A glutamate on one of the target's helices sits within a site flanked by basic side chains and an edge of strand. The target is the small subunit of acetolactate synthase from Eubacteriales, and the binder is a nanobody, numbered sequentially along its chain. All structures and binding effects here are predictions, not measurements.

Target: MKKFTIDLFVNNRFGVLNRITGLYCKRAYNIESIQAGPTEIPGCTKIEIVSTGDDYMRTQVISQLEKLYDVRKVELLSEMDGE

Starting nanobody: QVQLVESGGGLVQSGDSLRLSCTASGRISDLSSTGWYRQAPGKRRELVADIWRNGYLNYADSVKGRFTISRDNTKDTVYLQMNSLKPEDTAVYYCNAKDYARSQQYWGKGTQVTVSS

Predicted structure:
């Protein structure tokens, strides 16, 4: 079980946060923290989620989030080596 | 394991256009992002443009309005159309792909683009 951090960049539309957190709730995925704030791009919100899970959970949650209509991009911060 | 092969680089004159292609050995529609970085002599590698799984496009400020990234998922190929080329665009251009779900990143070997004045 490892702690991992993802950044989601999403369209600022009604219900988007509910869909994201609902996915976590439905799958019983851990949320240690969640933080949302504006970006420099109008209409784009950054949501940062810290979770604990194994490689399977990380793979599943990122794959599912990347498919959501309002999610522009998903980045894994704490698992990827810097170049 | 995904392999990326670039093509389309070359020597051109200022103001010319060039189209780069990058073909992947796997399905690019399953990747988090695919795109292009470039590295000029004595400089750090920098993002030029990328395209994300859901179609979101991202460009460096220095190329906005001149470069266009696109993809063809049926050919597992990403393209960079480079218009109004300038000598400062001279660099090795690298194809890049990221798979955040699997914590993997892939690079091509690069293709040289040289823009003479």
């Amino acid at each position: 079980m490892k702690k991992f951090t993802i950044d989601l960049f999403v369209n600022n539309r009604f219900g988007v946060l509910n869909r994201i957190t609902g996915l976590y709730c439905k799958r019983a995925y851990n949320i240690e923290s969640i933080q949302a704030g504006p970006t420099e791009i109008p209409g784009c919100t950054k949501i940062e989620i810290v979770s604990t899970g194994d490689d399977y959970m990380r793979t599943q949650v990122i794959s599912q989030l990347e498919k959501l209509y309002d999610v522009r991009k998903v980045e894994l911060l704490s698992e990827m080596d810097g170049e | 394991q995904v392999q990326l092969v670039e093509s389309g680089g070359g020597l051109v004159q200022s103001g010319d256009s060039l189209r780069l292609s990058c073909t992947a050995s796997g399905r690019i529609s399953d990747l988090s992002s695919t795109g292009w970085y470039r590295q000029a002599p004595g400089k750090r590698r920098e993002l030029v443009a990328d395209i994300w799984r859901n179609g979101y496009l991202n460009y460096a400020d220095s190329v906005k309005g001149r470069f266009t990234i696109s993809r063809d998922n049926t050919k597992d190929t990403v393209y960079l159309q480079m218009n109004s080329l300038k000598p400062e665009d001279t660099a090795v251009y690298y194809c890049n792909a990221k798979d955040y779900a699997r914590s993997q990143q892939y690079w091509g070997k690069g293709t040289q683009v040289t823009v003479s004045s």

Each mutant is compared with the baseline, the best design so far. Swaps are always in the binder.

Problem: In CDR2, Y56 rests against the target's R72. Would Y56F disrupt binding?

Solution: Yes, predicted binding suffers, so tyrosine stays. Phenylalanine touches the target's R72 and K73, while the binder's R102 leaves target T59. These contacts do not clearly explain the loss.

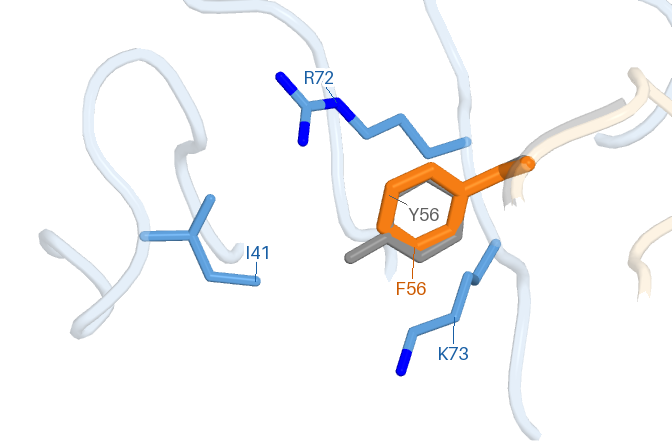
Y56F near target I41, R72 and K73, with the old side chain gray, the new one orange and target residues blue. The close-ups each come from a single predicted structure, whose polar contacts are dashed; a bond that most other predictions lack is treated as absent in the text.

Problem: In CDR3, Y100 lies against the target's E75, L76 and M80. Would Y100V strengthen the grip?

Solution: Yes, the modelled grip strengthens, and this mutant becomes the baseline. Valine settles against target I62, V74 and E75, and the binder's N54 and Y56 gain hydrogen bonds to target backbone. A compact side chain probably fits better between helix and strand.

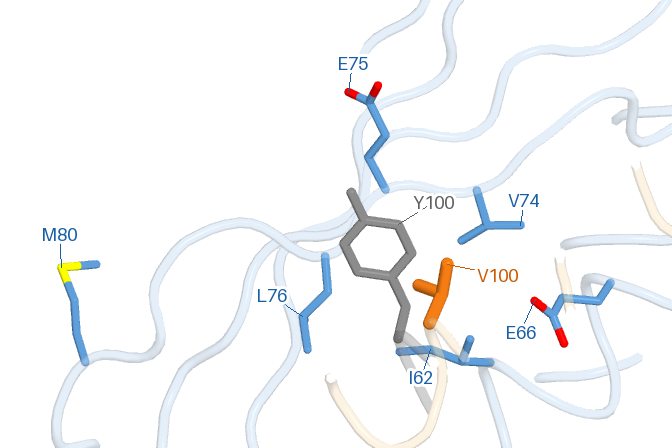
Y100V with target I62, V74, E75, L76 and M80.

Problem: R53 in CDR2 forms a salt bridge with the target's E66. After R53Y, does the nanobody bind more or less avidly?

Solution: Far less avidly, the prediction suggests, and arginine stays. No reliable bound arrangement emerges. A rigid, neutral ring may be a poor substitute for a flexible, positive side chain beside this glutamate.

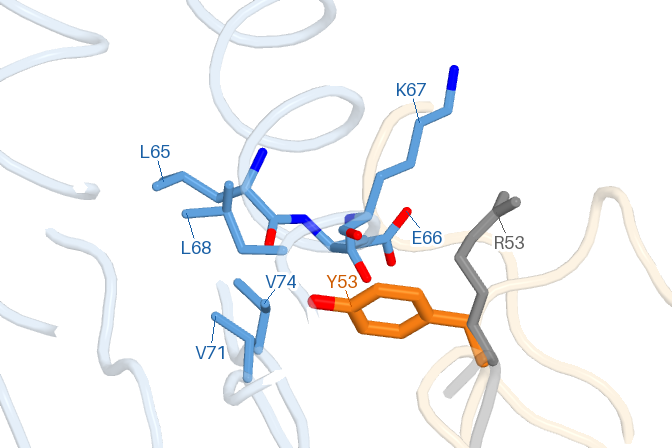
R53Y laid onto the baseline's pose, near target E66 and K67.

Problem: N54 in CDR2 hydrogen-bonds to the backbone of target E66, L68 and V71. Is complex formation favoured or disfavoured by N54R?

Solution: Neither; predicted formation is about the same, and the baseline stands. Arginine lies along target K67, L68 and Y69, perhaps making up for the lost hydrogen bonds with surface contact.

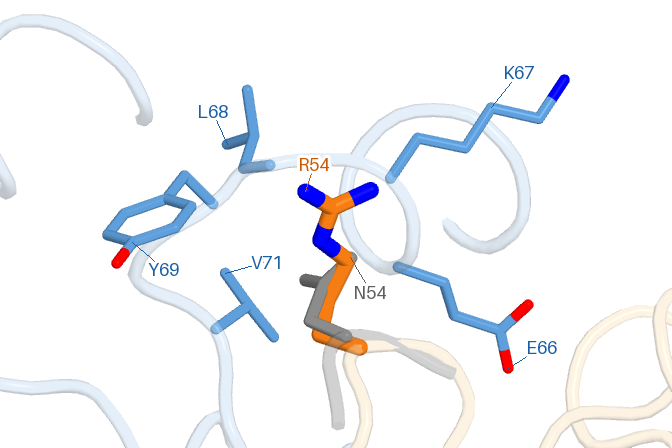
N54R among target E66, K67, L68, Y69 and V71.

Problem: V100 touches the target's I62, V74 and E75. Could V100I cost the binder some grip?

Solution: No, the computed grip stays much as before, and valine is kept. Isoleucine still meets target I62 and V74. Both side chains branch close to the backbone, which may matter more than the extra carbon.

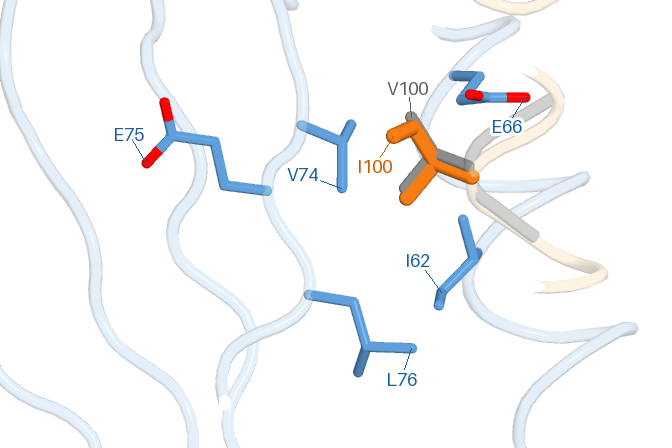
V100I beside target I62, V74 and E75.

Problem: Y56 now touches target N11, V71 and R72, hydrogen-bonding to N11 and the backbone of Y69. How does Y56M bind compared with the baseline?

Solution: It is predicted to bind more weakly and is set aside. Methionine reaches only target R72 and K73. Losing both ring and hydroxyl probably matters in this arrangement of the loop.

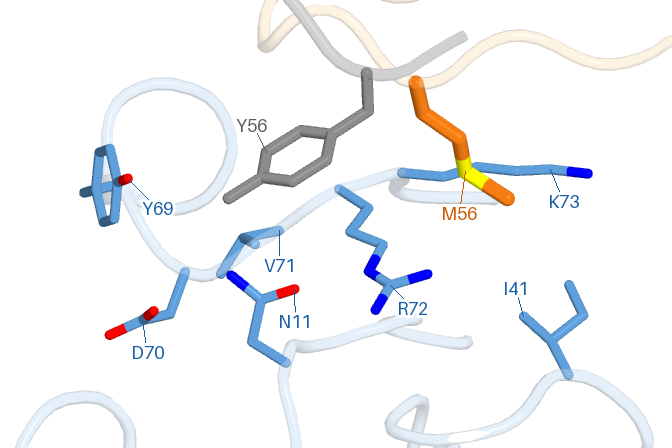
Y56M with target N11, Y69, V71, R72 and K73.

Problem: R53 leans on target E66 and pairs with its charge. Would R53T disrupt binding?

Solution: Yes, predicted binding is badly disrupted, so arginine remains. The mutant has no dependable placement on the target. With both a large and a small neutral replacement faring poorly, arginine's reach, charge or both seem important.

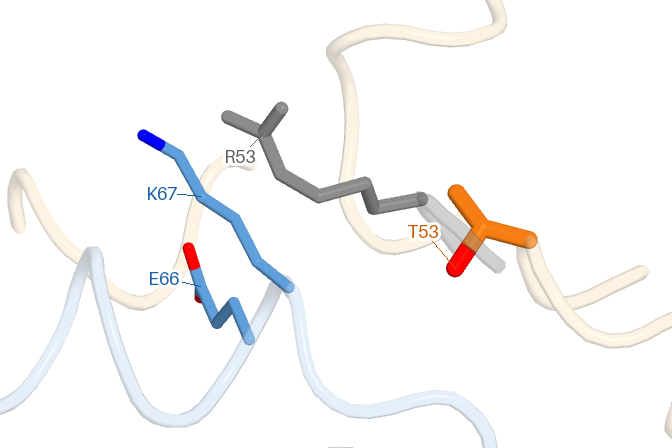
R53T near target E66 and K67.

Problem: S103 in CDR3 only grazes the target's L76. Would S103A strengthen the grip?

Solution: Yes, the predicted grip strengthens, giving a new baseline. Alanine merely brushes target R58 and L76, but the binder's A101 gains a backbone hydrogen bond to target R58, and its W52 meets target V74. The benefit may be indirect, through how the loop sits.

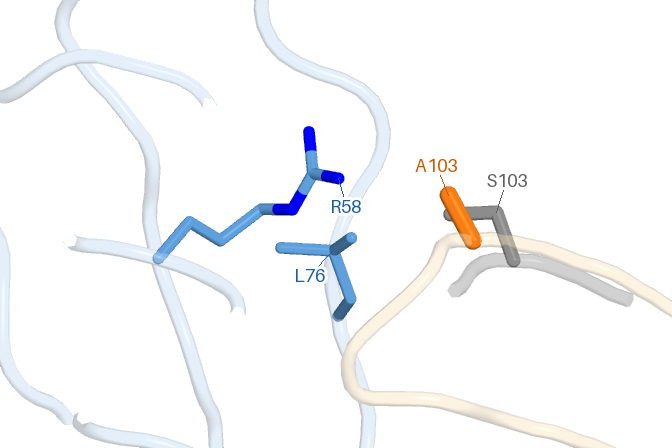
S103A near target R58 and L76.

Problem: In CDR2, N54 bonds to the backbone of target E66, L68 and V71; Y56 contacts target N11, Y69, V71 and R72; and N58 has no lasting partner. After N54S+Y56F+N58E, is binding more or less avid?

Solution: More avid, by prediction, and all three swaps join the baseline. S54 hydrogen-bonds to the backbone of target R72, F56 rests on target I41, R72 and K73, and E58 forms a salt bridge with target K73. The binder's R53 still touches target E66 but loses its salt bridge. CDR2 seems to suit the basic strand better, though no single swap can take the credit.

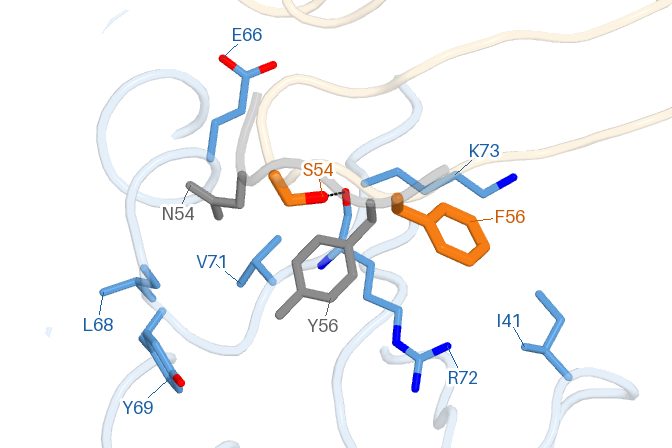
N54S and Y56F with target I41, E66, Y69, V71, R72 and K73.

Problem: A101 in CDR3 nestles against target T59, I62 and S63, with backbone hydrogen bonds to target R58 and T59. Is complex formation favoured or disfavoured by A101Q?

Solution: Disfavoured in the model, so alanine stays. Glutamine keeps those contacts and adds a hydrogen bond to target E66, but the binder's R102 leaves target T59. Crowding against the helix may outweigh the new bond.

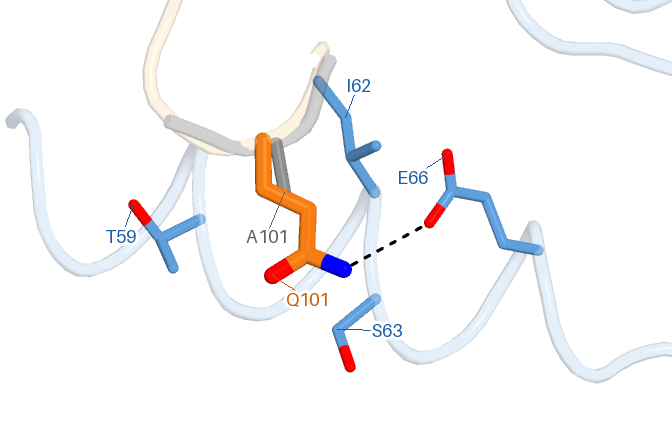
A101Q beside target T59, I62, S63 and E66.

Problem: A101 sits close to the target helix at T59, I62 and S63. Could A101Y cost the binder some grip?

Solution: Yes, the predicted grip loosens sharply, and the swap is dropped. No trustworthy complex emerges. As with glutamine, space is the likely limit, and a ring needs still more.

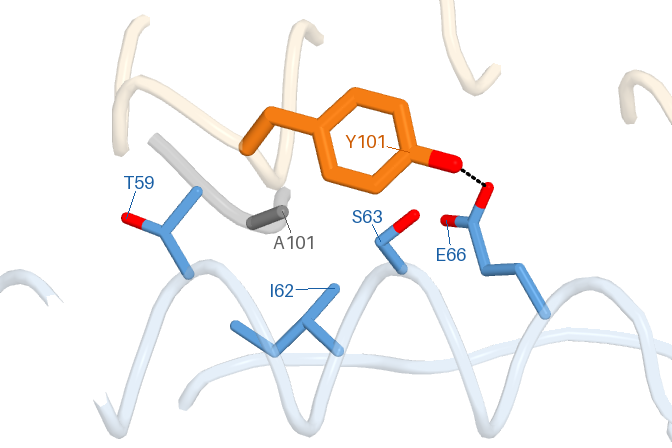
A101Y near target T59, I62, S63 and E66.

Problem: F56 rests on the target's I41, R72 and K73. How does F56Y bind compared with the baseline?

Solution: It is expected to bind about equally well, and phenylalanine stays. Tyrosine touches target R72 and K73 without hydrogen bonding. The hydroxyl's value apparently depends on the surrounding residues, since removing it hurt the starting design.

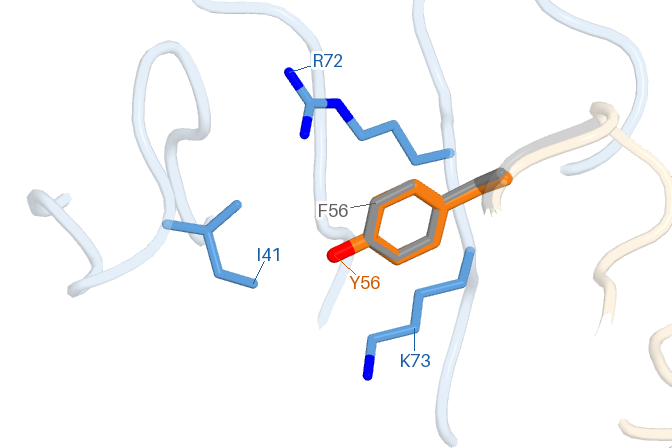
F56Y with target I41, R72 and K73.

Problem: V100 is tucked against target I62, V74, E75 and L76. Would V100K disrupt binding?

Solution: Yes, modelled binding is severely disrupted, and valine remains. Lysine forms a salt bridge with target E75 but gives up the nonpolar contacts, and the binder's A101 loses its bond to target R58. The charge pair probably cannot replace a snug fit.

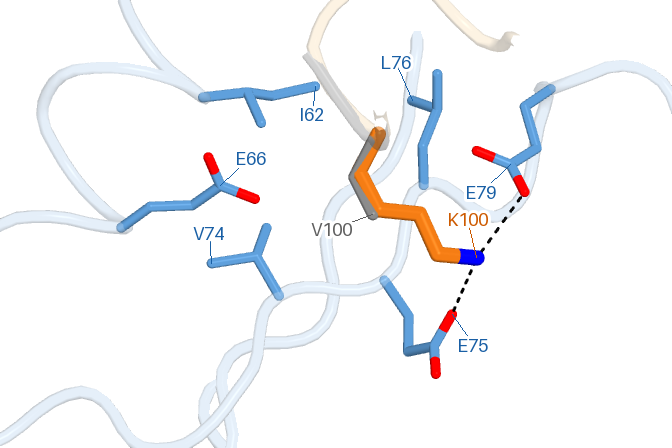
V100K among target I62, V74, E75 and L76.

Problem: With valine at binder position 100 still touching target I62, V74, E75 and L76, would V100T strengthen the grip?

Solution: No, predicted binding stays roughly where it was, as does the baseline. Threonine keeps those contacts and hydrogen-bonds to the backbone of target V74. It shares valine's shape, and that bond may offset the cost of burying a hydroxyl.

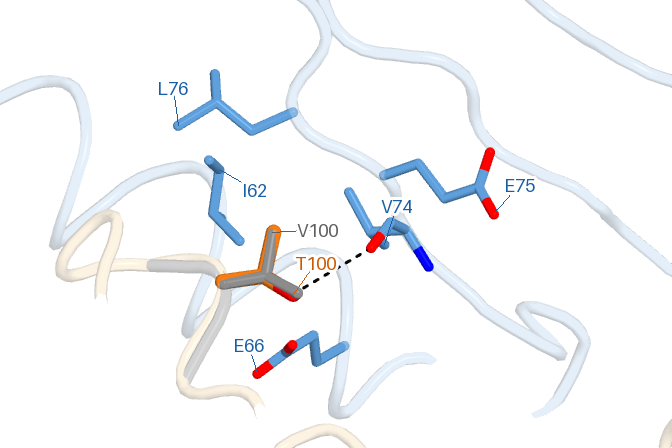
V100T among target I62, V74, E75 and L76.

Problem: The binder's E58 forms a salt bridge with target K73. After E58R, is binding more or less avid?

Solution: Less avid in the prediction, so glutamate stays. Arginine pairs with target E75 but brings positive charge near target K73. Repulsion and the lost pairing probably outweigh the new bridge.

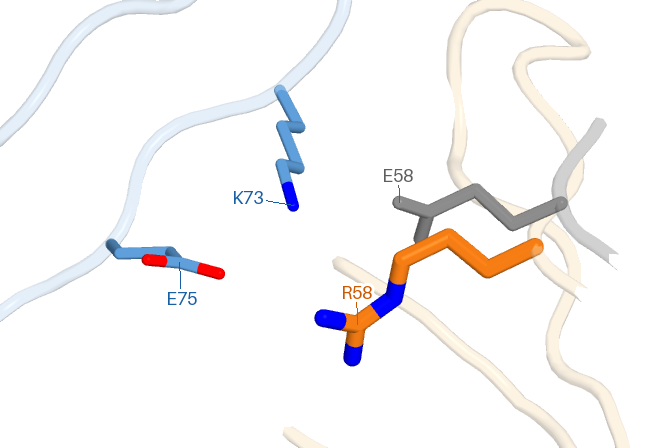
E58R near target K73 and E75.

Problem: S32 in CDR1 hydrogen-bonds to the target's E66. Is complex formation favoured or disfavoured by S32R?

Solution: Strongly disfavoured, as computed, and serine is kept. The nanobody shifts, with arginine meeting target I62, L76 and the backbone of V74, while the binder's V100 loses target I62 and V74. The long side chain appears to take valine's place.

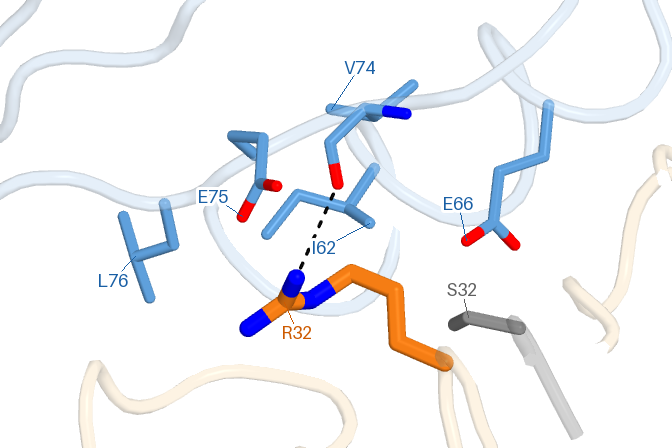
S32R with target I62, E66, V74 and L76.

The best design overall carries N54S+Y56F+N58E+Y100V+S103A. It has a confidently modelled interface and is predicted to bind far better than the start.

Final nanobody: QVQLVESGGGLVQSGDSLRLSCTASGRISDLSSTGWYRQAPGKRRELVADIWRSGFLEYADSVKGRFTISRDNTKDTVYLQMNSLKPEDTAVYYCNAKDVARAQQYWGKGTQVTVSS

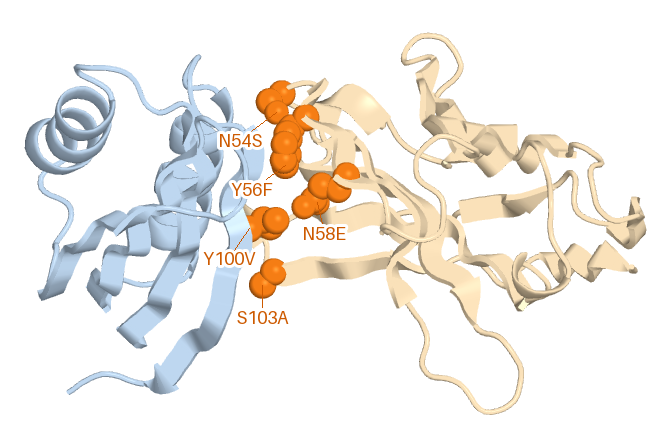
The final complex, with the target pale blue, the binder pale orange and side chains that differ from the start as orange spheres.

The predictions favour a close fit in CDR3: a compact, branched side chain at binder position 100 against target I62 and V74, with valine, isoleucine and threonine comparable, and alanine at 101, whose backbone bonds to the target helix. Alanine also beats serine at binder position 103. Beside target E66, they favour the binder's small S32 and its R53, although the arginine's salt bridge is not always present. Along target R72 and K73, they favour an aromatic ring at binder position 56 and glutamate over arginine at 58, while 54 is more forgiving. They disfavour bulk at binder position 101, neutral replacements such as tyrosine or threonine at 53, and long, positive side chains at 32, 58 or 100, even when these bring a new hydrogen bond or salt bridge.